Editing a minibinder against guanylate kinase

The target is guanylate kinase from sordariomyceta.

Target sequence: MAPLPPTTNPIIISGPSGVGKGTLYKLLLERHPSVFCTSISHTTRDPRPGETRDVDYYYTDMATFEKMIEEGGFVEHAKFGGNRYGTSRKMIEEMQGKGRVVVLDIEMEGVKQIHASPLSARYIFISPPSPALETLEKRLRGRGTEKEESIQKRLAQAKNEIEYSKTEGVHDIVIVNDDLEAAYKEMEDFIFGRGQKTQEQDARDGGKAGESVLD

Starting binder sequence: MSDRERFEREYREVYARADELDKGYLKHLYEAVNNYEALKRFGYLFRRIHRGMSPEVRRFIAKWLRIFLGDV

Folding the sequences together gives this model.
């Protein structure tokens, strides 16, 4: 029997475009489908044939959606394809109550927003190998499909994400994705509470040995 | 033919076959491809909100996000 995570706090995965975080995200869900789940969004669109209410989406009208915005009921919301979509705090709490761990692929601005909210979460940043910006630049230029101006904008955004990722207290772990299976194992070990990283981090920061490893 | 020209050609074909909801996603992508921040935001939304797209539209969007962003 596979071990269970020590907490049902949601997992926040972030990282610059092209780093492979989507693949890591997908592997986690595929290998532990009874433990992890994706979020169920609220939407203002009508259900399509074959969709199931409360499984595919929480369907709501625009007035109700806007009221939820006003009441602070979404950890994030967006307009997408002509409709509104949002991740509610209540949905995350309901999944936690069922013993499930919600996994969210979240960009830097979303990470900042979630940190400002009362939601307790565990934060994972996926990084390219050092030197990180040079590695991303080589990958972007190697495609040969973009103007220099576009490449510079993408590098500037990636620089901001990487610099933000080094901010004290933002991410619980930074995982370098050089080898996919090694990165996945490191991520899995963190999520399932391997403990050694907390002791190692405490030693670097002057922490105490033997402290609890997890939030 | 450049990736942008291929995108344009495939976009028109997929769009013509799409229902009104999927046309909404396709139009959003089409507008987003001209601006990296918009495209990155679109990719983020797509990874979370792709349920309910037709298989053809989902594959088209995933393909071109992979080409333009690398990893979706």
């Amino acid at each position: 029997m596979a071990p269970l995570p020590p907490t049902t706090n949601p997992i926040i995965i972030s990282g610059p475009s092209g780093v492979g975080k989507g693949t890591l995200y997908k592997l986690l869900l595929e290998r532990h489908p009874s433990v992890f789940c994706t979020s169920i969004s609220h939407t203002t669109r009508d259900p399509r044939p074959g969709e199931t209410r409360d499984v595919d989406y929480y369907y709501t009208d625009m007035a109700t959606f806007e009221k939820m915005i006003e009441e602070g009921g979404f950890v994030e919301h967006a307009k997408f394809g002509g409709n509104r979509y949002g991740t509610s705090r209540k949905m995350i709490e309901e999944m936690q109550g069922k013993g499930r761990v919600v996994v969210l692929d979240i960009e830097m601005e979303g990470v900042k927003q979630i940190h400002a909210s009362p939601l307790s979460a565990r934060y994972i940043f996926i990084s390219p190998p050092s030197p990180a910006l040079e590695t991303l630049e080589k990958r972007l230029r190697g495609r040969g499909t973009e103007k220099e101006e576009s490449i510079q904008k993408r590098l500037a955004q990636a620089k901001n994400e990487i610099e933000y990722s080094k901010t004290e207290g933002v991410h619980d772990i930074v995982i370098v994705n050089d080898d996919l299976e090694a990165a996945y194992k490191e991520m899995e070990d963190f999520i399932f509470g391997r403990g050694q990283k907390t002791q190692e981090q405490d030693a670097r920061d002057g922490g105490k040995a033997g402290e609890s490893v997890l939030d | 033919m450049s990736d942008r020209e291929r995108f344009e050609r495939e976009y028109r074909e997929v769009y013509a076959r799409a229902d009104e909801l999927d046309k909404g996603y396709l139009k959003h992508l089409y507008e987003a491809v001209n601006n990296y921040e918009a495209l990155k935001r679109f990719g983020y939304l797509f990874r979370r909100i792709h349920r309910g797209m037709s298989p053809e539209v989902r594959r088209f969007i995933a393909k071109w996000l992979r080409i333009f962003l690398g990893d979706v």

Every structure and binding outcome here comes from computation rather than experiment.

Round 1. Once G24N+H28Y is introduced, the binder is predicted to bind more weakly than the starting design, its parent. In the parent, binder G24 grazes target G81, while binder H28 rests against target F80 and hydrogen bonds to the G81 backbone. Larger side chains may crowd this turn, but the variant cannot be placed reliably. The parent stays, as it does whenever a round brings no improvement.

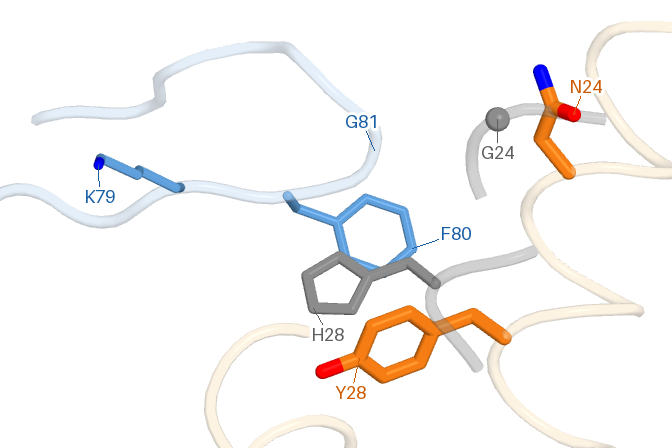
H28Y and G24N beside target K79, F80 and G81, with old side chains gray, new ones orange and target residues blue. Each close-up shows one of several predicted models, with close polar atoms joined by dashes; the text counts only contacts that most of the models share.

Round 2. In the D22Q+L69Q variant, the predicted interaction is greatly weakened. The parent's D22 forms a salt bridge with target R48, which neutral glutamine cannot reproduce. Binder L69 hydrogen bonds to target S17, R143 and R154 through its backbone, which glutamine also has. That makes the lost charge the likelier cause, though there is no dependable model of the new complex.

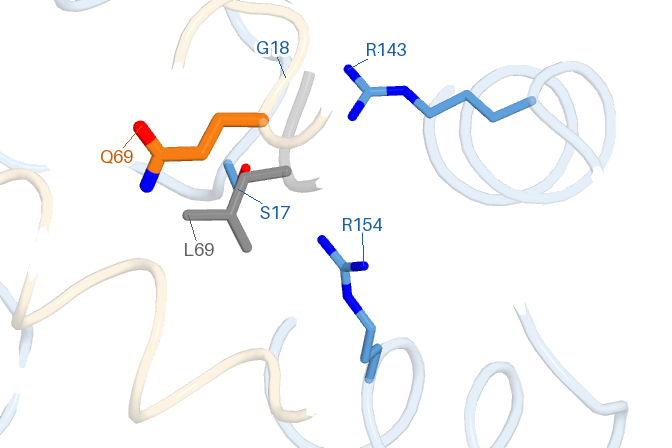
L69Q with target S17, G18, R143 and R154.

Round 3. The binder bearing D22G+L45V is expected to stick far worse than the parent. Glycine removes the acid facing target R48 and tends to loosen a helix. Valine shortens binder L45, which lies against target A78 and F80. Either could matter, and the variant's placement is too uncertain to tell.

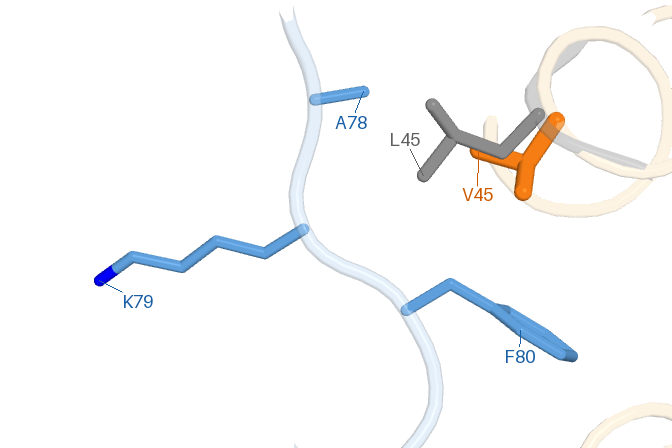
L45V with target A78, K79 and F80.

Round 4. Once H28D+I49H is introduced, the design becomes a much tighter binder in the prediction. Binder D28 gives up histidine's contact with target F80 but keeps the hydrogen bond to the G81 backbone. Binder H49 nestles among target Y57, F80 and Y85, as isoleucine does, and adds a hydrogen bond to Y57. A flat, polar ring plausibly suits this tyrosine-rich patch. Elsewhere, binder R48 gains a hydrogen bond to target S41, while some to target R45 and S17 disappear. Neither edit can be credited alone, and both pass into the new parent.

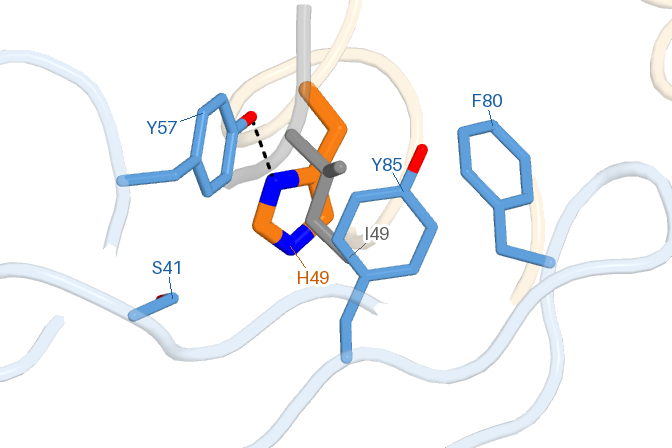
I49H with target S41, Y57, F80 and Y85.

Round 5. In the R48V+D71L variant, the modelled interaction is weakened. The binder's own R48 forms a salt bridge with target E76 and hydrogen bonds to S41 and T87, whereas valine only brushes target Y57 and D105. Leucine likewise forfeits binder D71's hydrogen bonds to target S17 and G18. Both sites seem to prefer polar partners, and a new salt bridge from binder R51 to target D56 does not compensate.

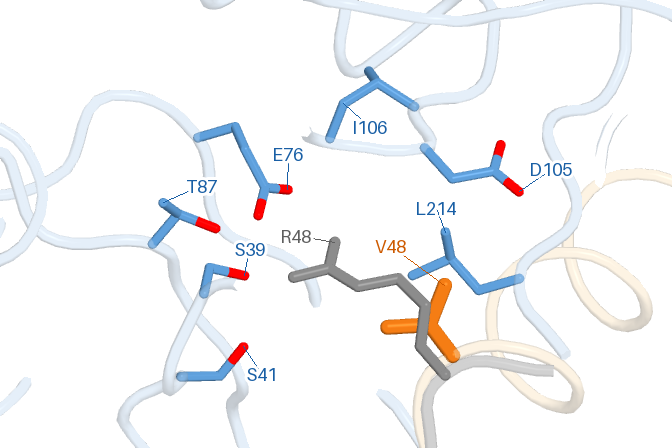
R48V with target S39, S41, E76, T87 and D105.

Round 6. The binder bearing D28S+Y36R+L69K is predicted to stick worse than the parent. Binder S28 keeps the hydrogen bond to target G81, and binder K69 makes one to target S17. However, binder Y36, which leans on target R154 and Q157, gives way to a positive charge near R154. Repulsion may contribute: the binder shifts, and its F68 loses a backbone hydrogen bond to that arginine.

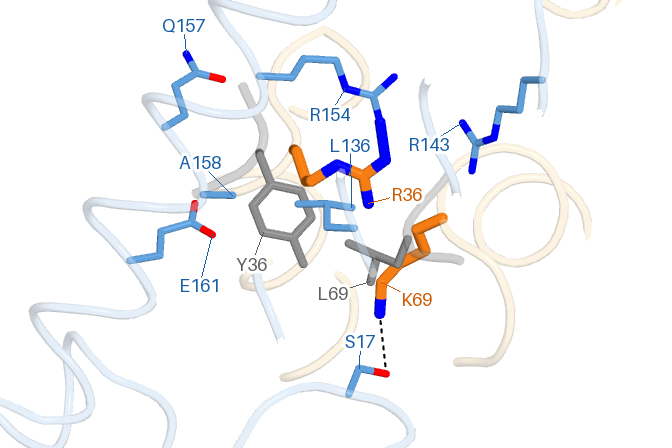
Y36R and L69K with target S17, R143, R154 and Q157.

Round 7. Once F42R+H49M is introduced, predicted binding becomes far weaker. The parent's F42 and H49 both touch target F80. Arginine would bring a charge to that nonpolar ring, and methionine cannot reproduce histidine's hydrogen bond to target Y57. These are inferences from the parent, since the variant finds no convincing bound arrangement.

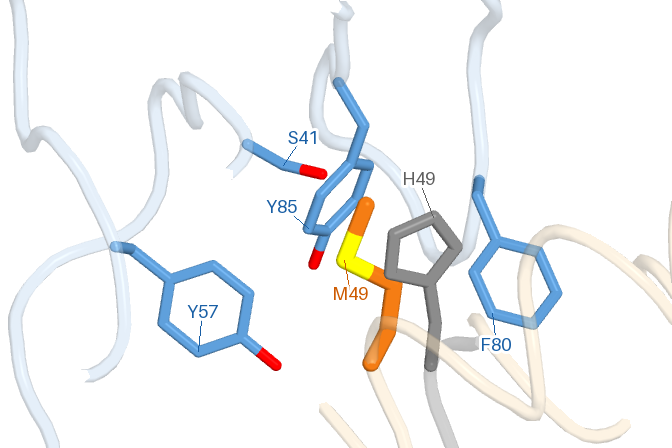
H49M with target S41, Y57, F80 and Y85.

Round 8. In the E37D+L69V variant, the computed interaction is essentially preserved. The shorter acid at binder position 37 still meets target Q157, and binder position 69 trades a faint contact with target S17 for one with R139. These conservative edits appear to disturb little, and neither is kept.

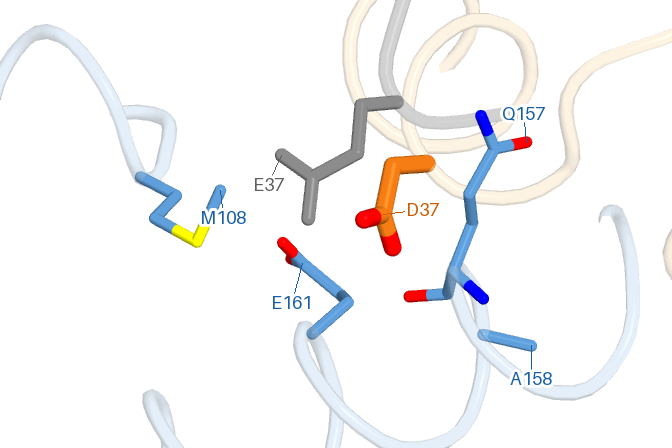
E37D with target M108, Q157, A158 and E161.

Round 9. The binder bearing L45I+F46I is expected to stick far worse than the parent. Binder I45 still covers target A78 and F80, and binder I46 engages F80 more fully than phenylalanine does. Yet the binder moves, and despite some new contacts, its R41 loses a salt bridge to target E107 and its Y36 leaves target Q157. Isoleucine branches close to the backbone, which may alter how this helix sits even though it stays hydrophobic.

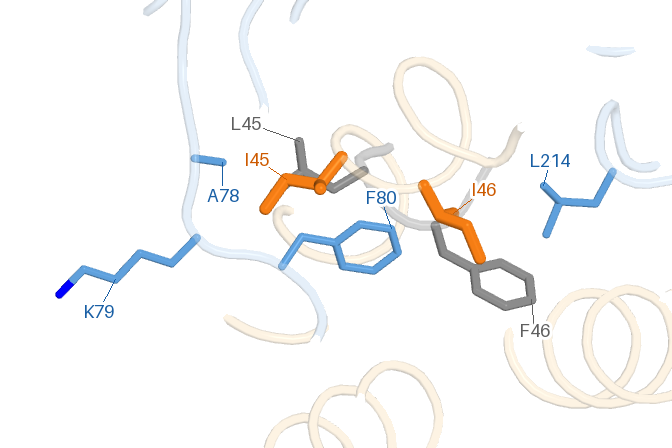
L45I and F46I with target A78, K79, F80 and L214.

Round 10. Once Y44R+G52N is introduced, the design is predicted to be a far weaker binder. Binder R44 retains tyrosine's contacts with target I106 and E107 and adds salt bridges to E76 and E107. Binder N52 keeps glycine's backbone hydrogen bond to target R48 and also presses against target R45 and R48. Binder E37 leaves target Q157, but the contacts do not explain so large a drop.

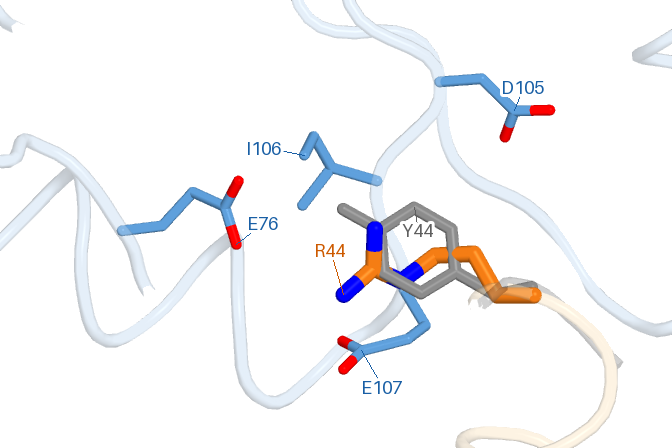
Y44R with target E76, D105, I106 and E107.

Round 11. In the R4Y+Y44S variant, the predicted interaction is strengthened. Binder position 4 goes from no lasting contact to skimming target E146 and R154. Binder S44 stays against target E107 but no longer reaches I106. Binder E37 also loses its hold on target Q157, and binder R48 its hydrogen bond to target S41. The contacts offer no clear reason for the gain, although a small residue at 44 might ease crowding. This variant becomes the parent.

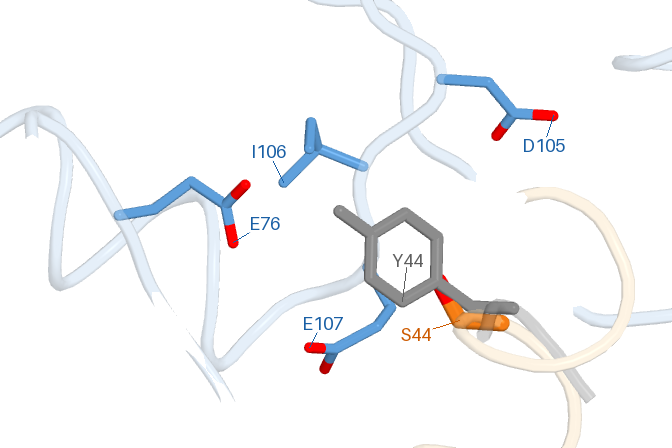
Y44S with target E76, D105, I106 and E107.

Round 12. The binder bearing D22P+F46P is expected to stick far worse than the parent. Binder D22 supplies a salt bridge to target R48, while binder F46 only grazes target F80. Both sit in helices, where proline lacks the backbone hydrogen needed for regular bonding. The variant has no trustworthy placement, and damage to the fold may compound the lost charge.

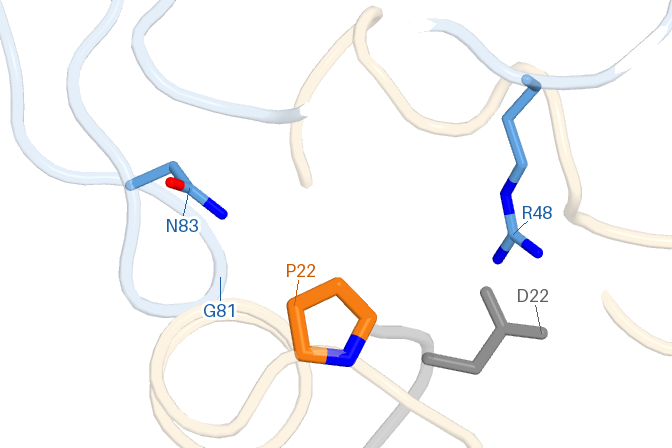
D22P with target R48, G81 and N83, the variant superimposed on the parent's pose.

Round 13. Once D22K+G24H+Y36K is introduced, modelled binding becomes far weaker. Binder K22 loses the salt bridge to target R48 and probably repels it, since binder D19 and L21 also let go of that arginine. Binder K36 only skims target K153, A156 and Q157, in place of tyrosine's firmer contact with R154 and Q157. Binder H24 settles against target G81 and G82, and binder R51 pairs with target D56, but these gains seem insufficient.

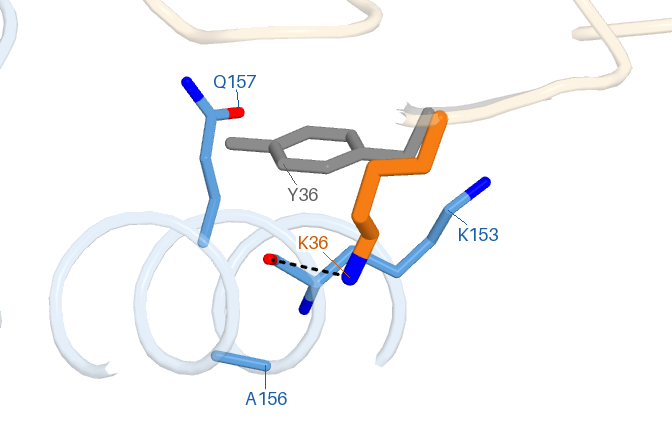
Y36K with target K153, A156 and Q157, the parent superimposed on the variant's pose.

Round 14. In the D3N+D28F variant, the computed interaction is weakened. Binder position 3 remains peripheral, lightly touching target T145 and now R143. Binder F28 spreads over target K79, F80 and G81 but lacks aspartate's hydrogen bond to the G81 backbone. Together with round 1, this suggests that a bulky aromatic residue suits this turn poorly.

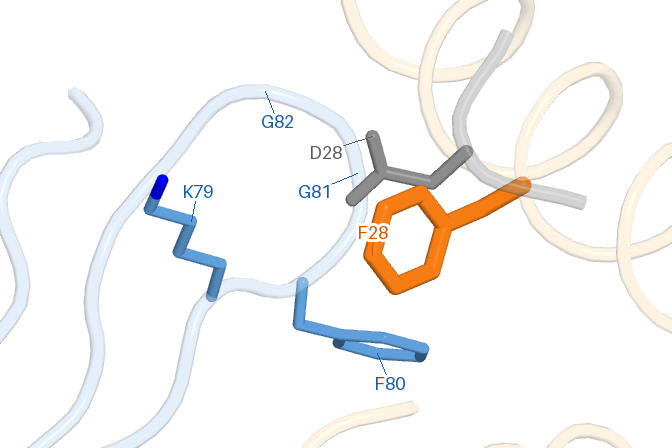
D28F with target K79, F80, G81 and G82.

Round 15. The binder bearing Y36G+E37A+K40N is predicted to stick better than the parent. Binder position 36 exchanges tyrosine's contacts with target R154 and Q157 for a backbone hydrogen bond to S150. Binder A37 fits against target K153 and Q157, where glutamate only brushes M108 and Q157. Binder N40 replaces a salt bridge to target E161 with hydrogen bonds to E161, K21 and the G15 backbone, and lies against P16 and S17.

Smaller side chains may let this end of the third helix approach more closely. Binder Y4, V33 and L39 gain contacts with target K147, S150 and R154 respectively, although some with target E107, E109 and R143 are lost. All three edits enter the new parent, their separate contributions unknown.

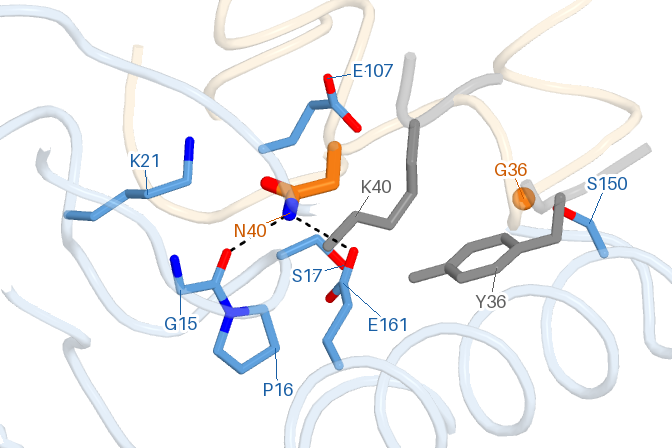
K40N and Y36G with target G15, P16, S17, K21, S150 and E161.

Round 16. Once R47W+R48E is introduced, the design is expected to be a weaker binder. The parent's R47 and R48 form salt bridges with target D105 and E76 respectively. Tryptophan at 47 makes no lasting contact, and glutamate at 48 only grazes target S39, S41 and Y57. These acidic strands seem to favor positive partners, even though binder R47 sits near the like charge of target K21.

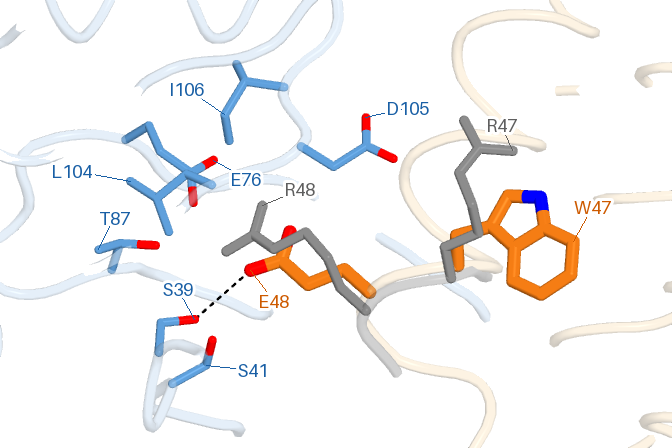
R48E and R47W with target S39, S41, E76, T87 and D105.

Round 17. In the L21M+N34D variant, the predicted interaction is about the same. Binder M21 preserves leucine's contacts with target R45 and R48 and also reaches D46. Binder position 34 loses only glancing contacts with target K147 and S150. Methionine appears an adequate substitute, but neither edit is carried forward.

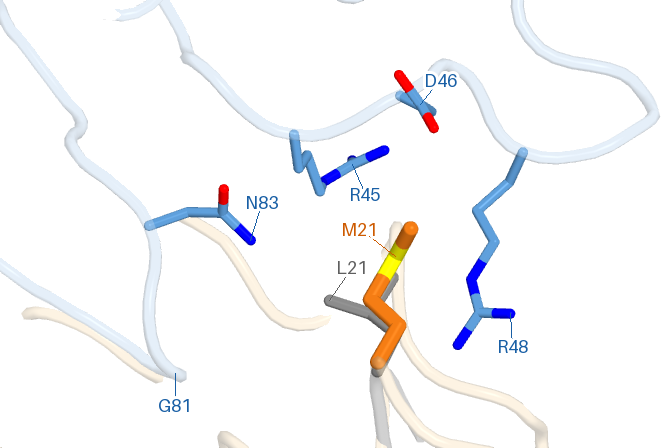
L21M with target R45, D46, R48, G81 and N83.

The best design overall comes from round 15 and carries R4Y+H28D+Y36G+E37A+K40N+Y44S+I49H. It is predicted to bind far better than the starting design, and its interface is modelled with confidence.

Final binder sequence: MSDYERFEREYREVYARADELDKGYLKDLYEAVNNGAALNRFGSLFRRHHRGMSPEVRRFIAKWLRIFLGDV

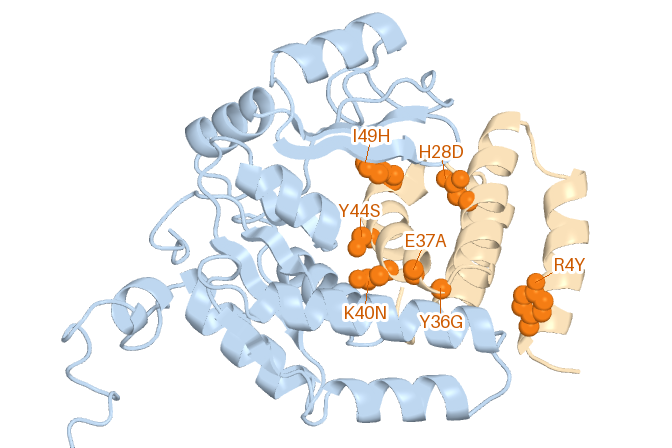
The whole final complex, with the target pale blue, the binder pale orange and side chains that differ from the start as orange spheres.

The predictions favor a binder that surrounds target F80 with aromatic and hydrophobic side chains, here Y25, F42, L45 and M53, with binder H49 adding a ring that can hydrogen bond to target Y57. Around this patch they favor matched charges: binder acids D19 and D22 toward target R48, with leucine or methionine at binder position 21, and binder arginines R41, R47 and R48 toward target E107, D105 and E76. They also favor compact residues on the binder: aspartate at 28 for the target's G81 backbone, glycine and alanine at 36 and 37 against the target helix bearing S150 and Q157, and asparagine and serine at 40 and 44, both hydrogen bonding to target K21.

Because every round combines edits, preferences at single positions remain inferences. With that caution, the predictions argue against removing the binder's acid at 22 or its arginines at 47 and 48, placing bulky aromatics at 28, adding positive charge at 36, 42 or 44, using valine or isoleucine at 45, and putting proline inside the interface helices.